# Mutating a nanobody against a carrier domain-containing protein

The target is a carrier domain-containing protein from Stappiaceae, possibly a single domain of it: MNIELQERAVELSWLINWFREQNPTLASLADDDMESADFFAAEYIDSFGVIMLIEAAEQEFGIKFDEDDFQNRTFSKVSGLADIIRDKRTP

The starting nanobody is: DVQLQASGGGSVQAGGSLRLSCVASQNIRRFVILGWYRQVPGSQRERVALIFSFNAIYAGSVEGRFTISRDNAKNSIYLQMNNLKPEDSAVYYCRAVGRSSYWGQGTQVTVSS

Co-folded model of the target and the binder:
């Protein structure tokens, strides 16, 4: 069993489902394609959607994003955001 | 409470350049999205250029001609506009988005044929 893959699977699955709920046109994309995408450049959501995403992720996972998270180059990628959420959940 | 002060607009001939500036009253590292929108009378504000973290995104009509940048030390956002066209004439607004959304006052850009 790949422990590294299992440890972030919850965050990644939640994000993929959340994006699909916001944008039904994503239903036809493979999970792997969504995982590697820059969700803002690919227009999965707009800027209001980013505000909603931050709040939803903080509420779901009991975390708080900070300035360093917002300045992280990978924040805009689905996989990168999943990693950031995972890291903030782990002491 | 965040205030954004936009400046740098003016009148130029087609093919000219302008540089817009926007100074924030607070640390711009707090915002996940920084950018510029524009509006002509009777239309909605349209996205021109945004920075999401370090990723810049441009409207197709300005790509290759406009460059957005930021200077965290000066709490400032810039829009370098090159090879300006009459259709770029608009009021330009800066925006900062974090847990809330903030708009600057507009600065007029007028491009003559």

Residues are numbered sequentially along each chain, without an antibody numbering scheme. All structures and binding effects here are computed rather than measured.

The site is mostly helical. Target F40, V50, I51, F70 and F75 offer hydrophobic surface, while E58, E67 and D68 supply negative charge. Each mutant is compared with the parent sequence, the best design so far.

## Mutant 1

The binder changes R to K at position 30 and F to E at position 54. R30 grazes target E67 and F70, while F54 rests against target Q71 and R73. Is binding enhanced?

Prediction: Yes, enhanced, and this becomes the parent sequence. Both new residues touch the target lightly, and binder F31 and Y37 gain hydrogen bonds. Glutamate may suit the positive charge of target R73, though neither mutation is isolated here.

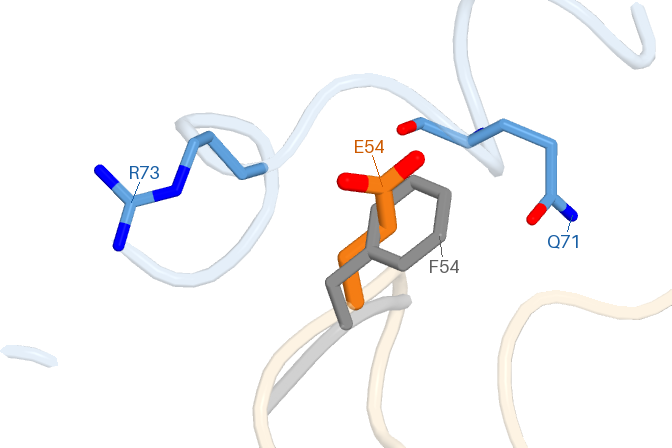
F to E at position 54 beside target Q71 and R73, with the old side chain gray, the new one orange and target residues blue. Only one of the repeated predictions is pictured each time, with dashes for its possible hydrogen bonds; the text counts only contacts that most of the models share.

## Mutant 2

Next come S to A at position 53 and A to T at position 56, both in CDR2. S53 hydrogen-bonds to the target backbone at F70 and N72; A56 has no lasting contact. How does binding compare?

Prediction: The mutant binds better and becomes the parent sequence. A53 packs against target F75, T56 makes no stable contact, and binder R47 gains a hydrogen bond to target F40's backbone. Nonpolar packing may help, but the credit cannot be divided.

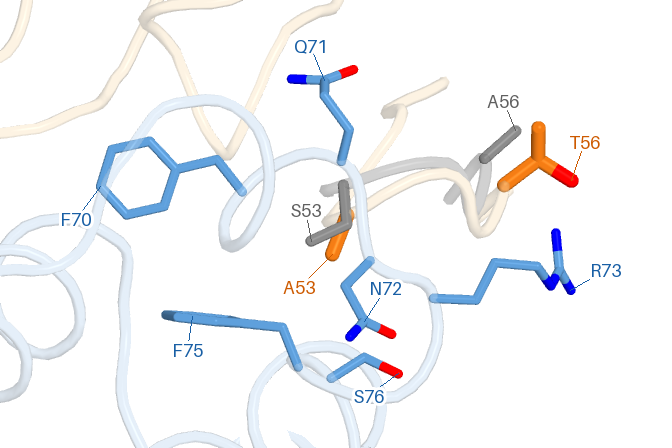
S to A at position 53 and A to T at position 56, with target F70 through R73, F75 and S76.

## Mutant 3

G to A at position 98 alters a CDR3 residue that skims target I51 and I54. Should it go into affinity maturation?

Prediction: Optional; binding seems unaffected, so the parent sequence stays. A98 reaches target F70, but losses elsewhere may offset that gain.

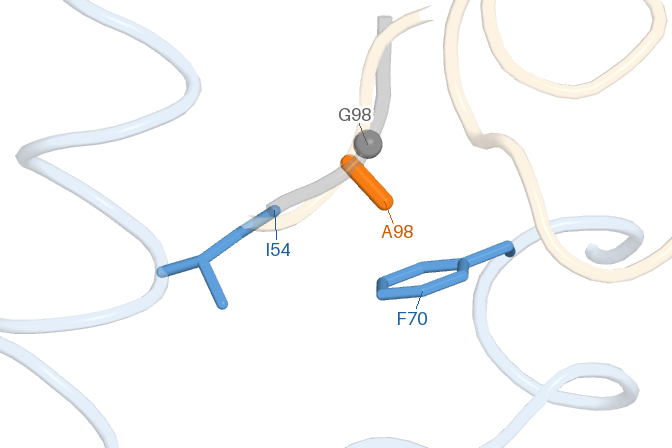
G to A at position 98, with target I54 and F70.

## Mutant 4

CDR1 changes R to H at position 29 and V to A at position 32. R29 forms salt bridges with target E67 and D68, and V32 lies against target F70 and F75. Does this enhance binding?

Prediction: No, it is greatly diminished. H29 loses the salt bridges and a backbone hydrogen bond to target Q71, while A32 keeps only target F70. Lost charge and lost bulk could both contribute.

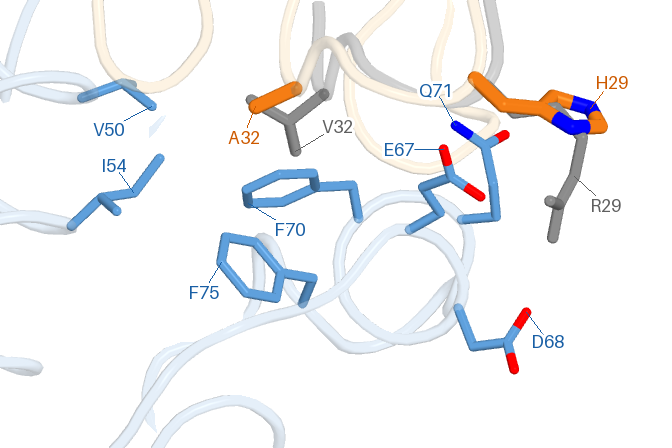
R to H at position 29 and V to A at position 32, with target residues including E67, D68, F70 and F75.

## Mutant 5

CDR2 changes F to Y at position 52 and A to Q at position 53. F52 sits among target D38, F39, F40, F75 and S76, and A53 touches F75. How does this compare with the parent sequence?

Prediction: It binds comparably and is not kept. Y52 hydrogen-bonds to target D38 and Q53 to target F70's backbone, but both leave F75. The polar gains may just balance the lost packing.

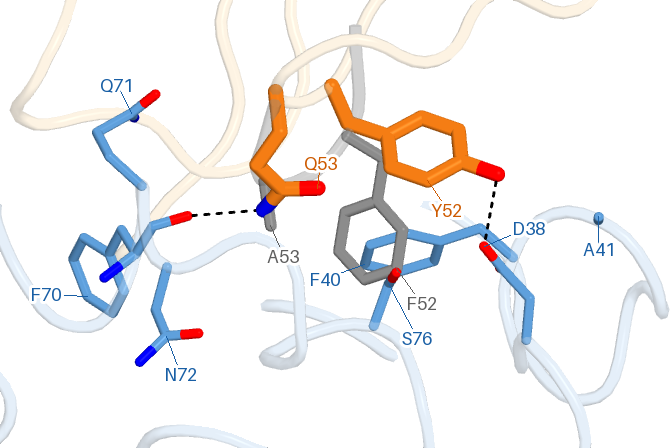
F to Y at position 52 and A to Q at position 53, with target residues including D38, F40, F70 and Q71.

## Mutant 6

This mutant pairs K to Y at position 30 with S to V at position 100. K30 leans on target E67, and S100 brushes target I51. Should the pair go forward?

Prediction: No; it seems to undermine binding severely. Both new residues make only faint contact, and target E67 loses its bonds to binder N27 and R29. Tyrosine may unsettle this charged patch, though valine could share the blame.

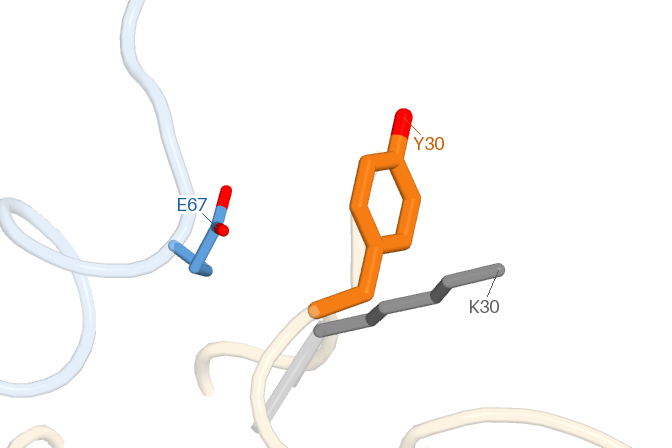
K to Y at position 30, with target E67.

## Mutant 7

G to T at position 98 replaces the glycine lying loosely by target I51 and I54. Is binding enhanced?

Prediction: No, essentially unaltered, and the parent sequence stays. T98 only grazes target I51, I54 and F70. The position seems to accept small side chains without profiting from them.

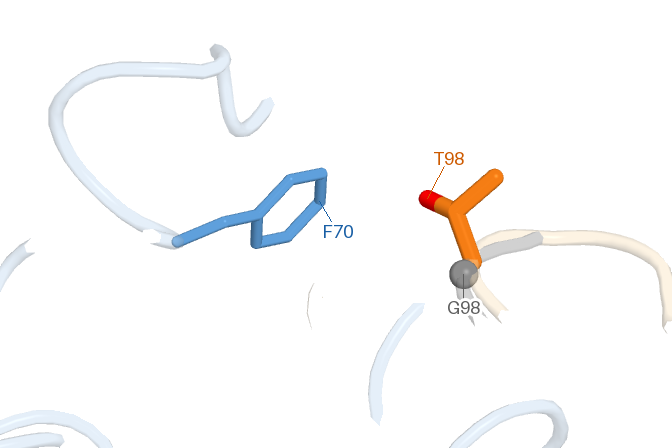
G to T at position 98, with target F70.

## Mutant 8

The mutations are I to V at position 33 and N to T at position 55. I33 packs against target F40, S47 and V50, while N55 hydrogen-bonds to target R73 and S76. How does the binder fare?

Prediction: It binds far worse than the parent sequence. V33 no longer reaches target S47, and T55 trades its partners for target D38 and A41. Either the shorter hydrophobic side chain or the lost amide could be responsible.

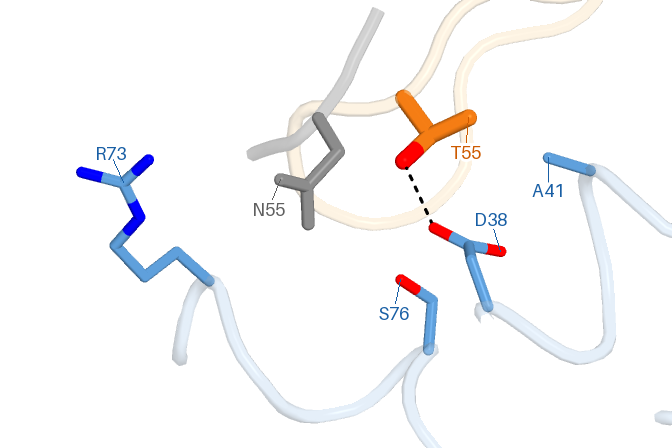
N to T at position 55, with target D38, A41, R73 and S76.

## Mutant 9

K to R at position 30 restores the original residue where lysine contacts target E67. Is it worth including?

Prediction: Optional; binding seems unaffected, and lysine stays. Arginine makes the same contact, so either positive residue appears to serve. This suggests that position 54 drove the first mutant's gain.

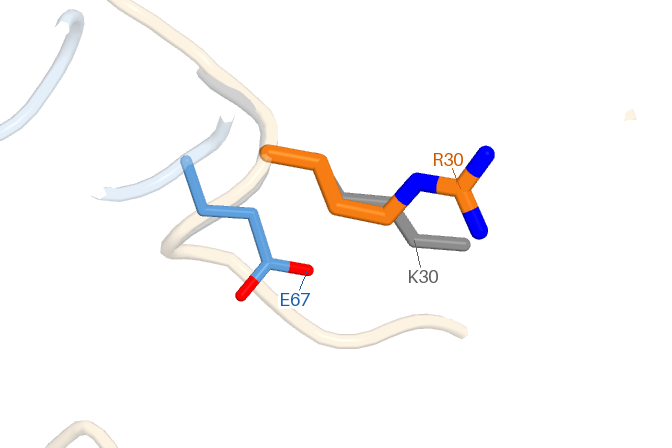
K to R at position 30, with target E67.

## Mutant 10

V to I at position 32 accompanies R to Y at position 99. V32 contacts target F70 and F75; R99 forms a salt bridge with target E58 and hydrogen-bonds to target F65's backbone. Does the pair enhance binding?

Prediction: No, it is diminished. I32 keeps both aromatic partners. Y99 retains the backbone bond and packs on target I54, but offers E58 a neutral hydrogen bond, which may be a poor substitute for the salt bridge.

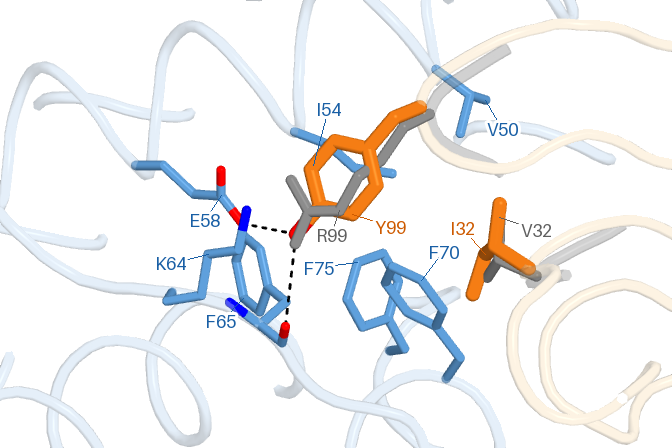
R to Y at position 99 and V to I at position 32, with target residues including E58, F65, F70 and F75.

## Mutant 11

L to G at position 50 removes a CDR2 side chain that rests on target F40. How does binding compare?

Prediction: The mutant binds worse. G50 makes no lasting contact, and binder R47 loses its hydrogen bond to target F40's backbone. That aromatic ring probably needs the leucine's hydrophobic cover.

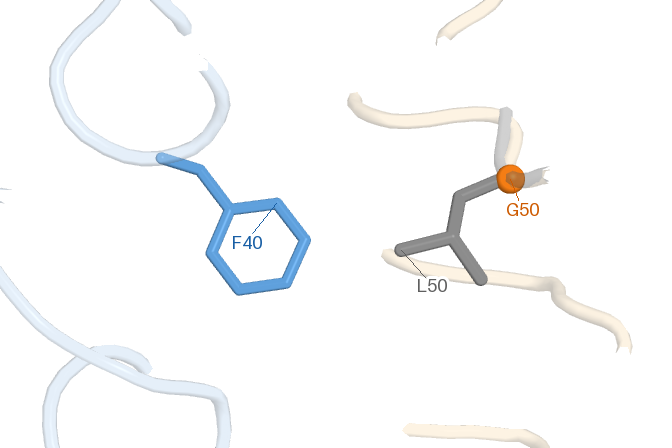
L to G at position 50, with target F40.

## Mutant 12

F to E at position 31 comes with G to S at position 98. F31 brushes target F70 and Q71, and G98 target I51 and I54. Should these go into affinity maturation?

Prediction: No; they seem to undermine binding, although E31 makes a backbone hydrogen bond to target Q71 and S98 packs against target F70. Since position 98 tolerates alanine and threonine, the likelier cause is glutamate near an already acidic patch.

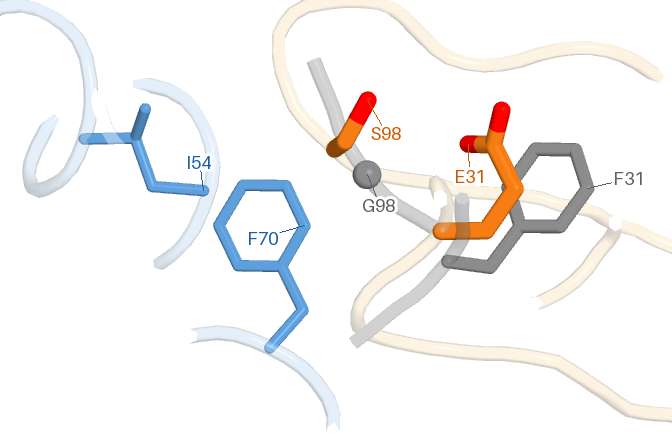
G to S at position 98 and F to E at position 31, with target I54 and F70.

## Mutant 13

V to I at position 32 now appears alone, where valine meets target F70 and F75. Is binding enhanced?

Prediction: Yes, enhanced, and this becomes the parent sequence. I32 keeps the same partners, while binder F52 gains target V50 and loses F75. The extra carbon probably fills the space better, which also points to Y99 as the liability in mutant 10.

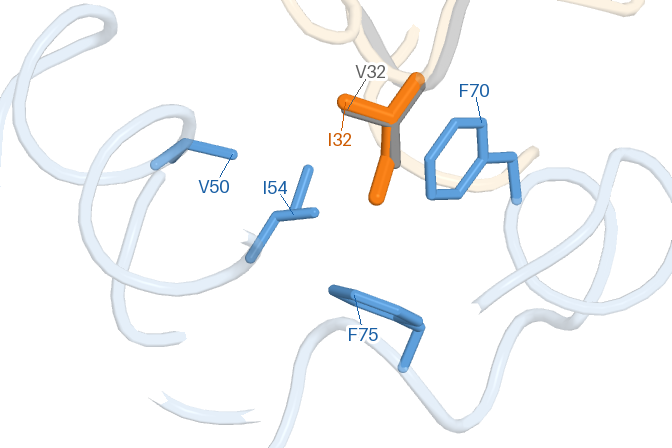
V to I at position 32, with target V50, I54, F70 and F75.

## Mutant 14

The binder changes F to L at position 31 and S to E at position 100. F31 lightly touches target F70 and Q71, and S100 target I51. How does the mutant compare?

Prediction: It binds far worse. Both positions keep their faint contacts, though binder I32 shifts from target F75 to I54. The contacts do not explain so large a drop.

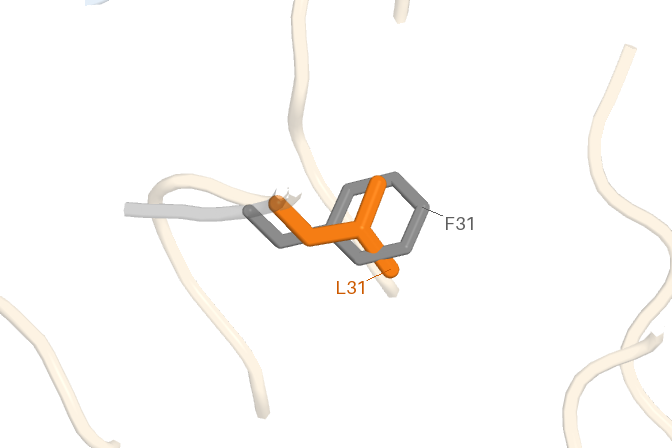
F to L at position 31, with no target residue close enough to be drawn.

## Mutant 15

V to E at position 97 changes a CDR3 residue packed against target S47 and I51. Should it be included?

Prediction: No; it seems to undermine binding. E97 hydrogen-bonds to target S47 but gives up I51. A carboxylate probably fits poorly against this hydrophobic surface.

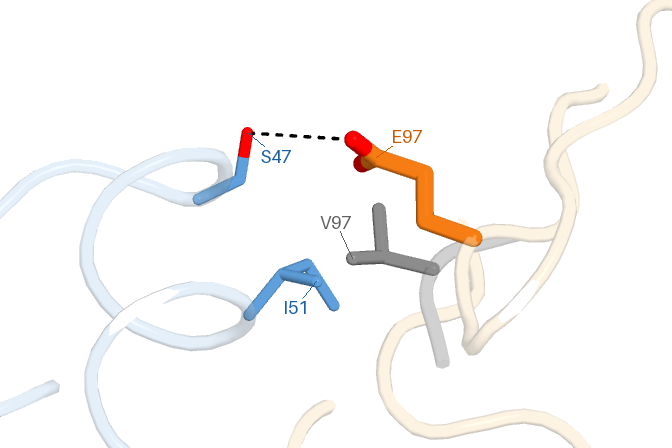
V to E at position 97, with target S47 and I51.

## Mutant 16

S to V at position 101 alters a CDR3 residue that skims target I51. Does it enhance binding?

Prediction: No, binding is diminished. V101 has the same marginal contact, and binder R47 and F52 lose some of theirs. Valine's branching may disturb the loop, but its own contacts give no explanation.

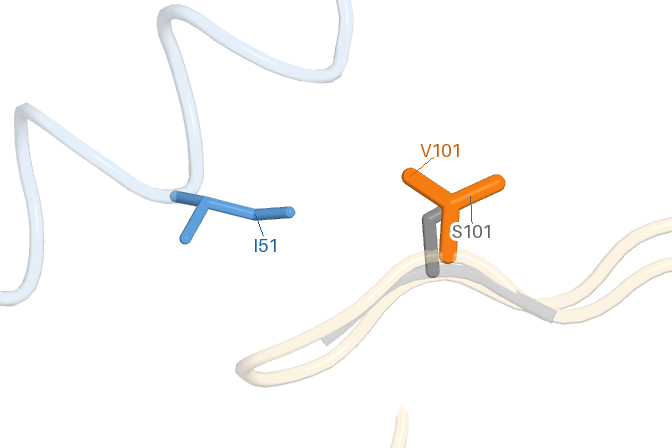
S to V at position 101, with target I51.

## What this target wants

Mutant 13 is the best design, predicted to bind far better than the start through a confidently modelled interface. It carries K30, I32, A53, E54 and T56, and its sequence is: DVQLQASGGGSVQAGGSLRLSCVASQNIRKFIILGWYRQVPGSQRERVALIFAENTIYAGSVEGRFTISRDNAKNSIYLQMNNLKPEDSAVYYCRAVGRSSYWGQGTQVTVSS

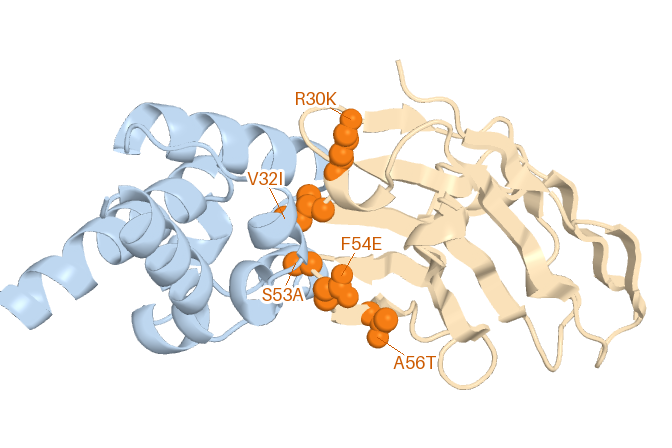
The final complex, with the target pale blue, the binder pale orange and side chains that differ from the start as orange spheres.

The predictions favor a hydrophobic center: binder I32 against target F70 and F75, I33, L50 and F52 around target F40, and V97 against target I51.

Around it, they favor matched charges and polar groups. Binder R29 pairs with target E67 and D68, R99 with target E58, and either K or R serves at position 30. Binder E54 and N55 suit the area around target R73 and S76. Several of these preferences rest on paired mutations and are less certain.

The predictions argue against shrinking the central side chains, removing the salt-bridging arginines or putting a charge at binder position 97. Light contact does not make a position free to change: binder position 98 tolerates alanine or threonine, but every mutant altering F31, S100 or S101 is predicted to bind worse.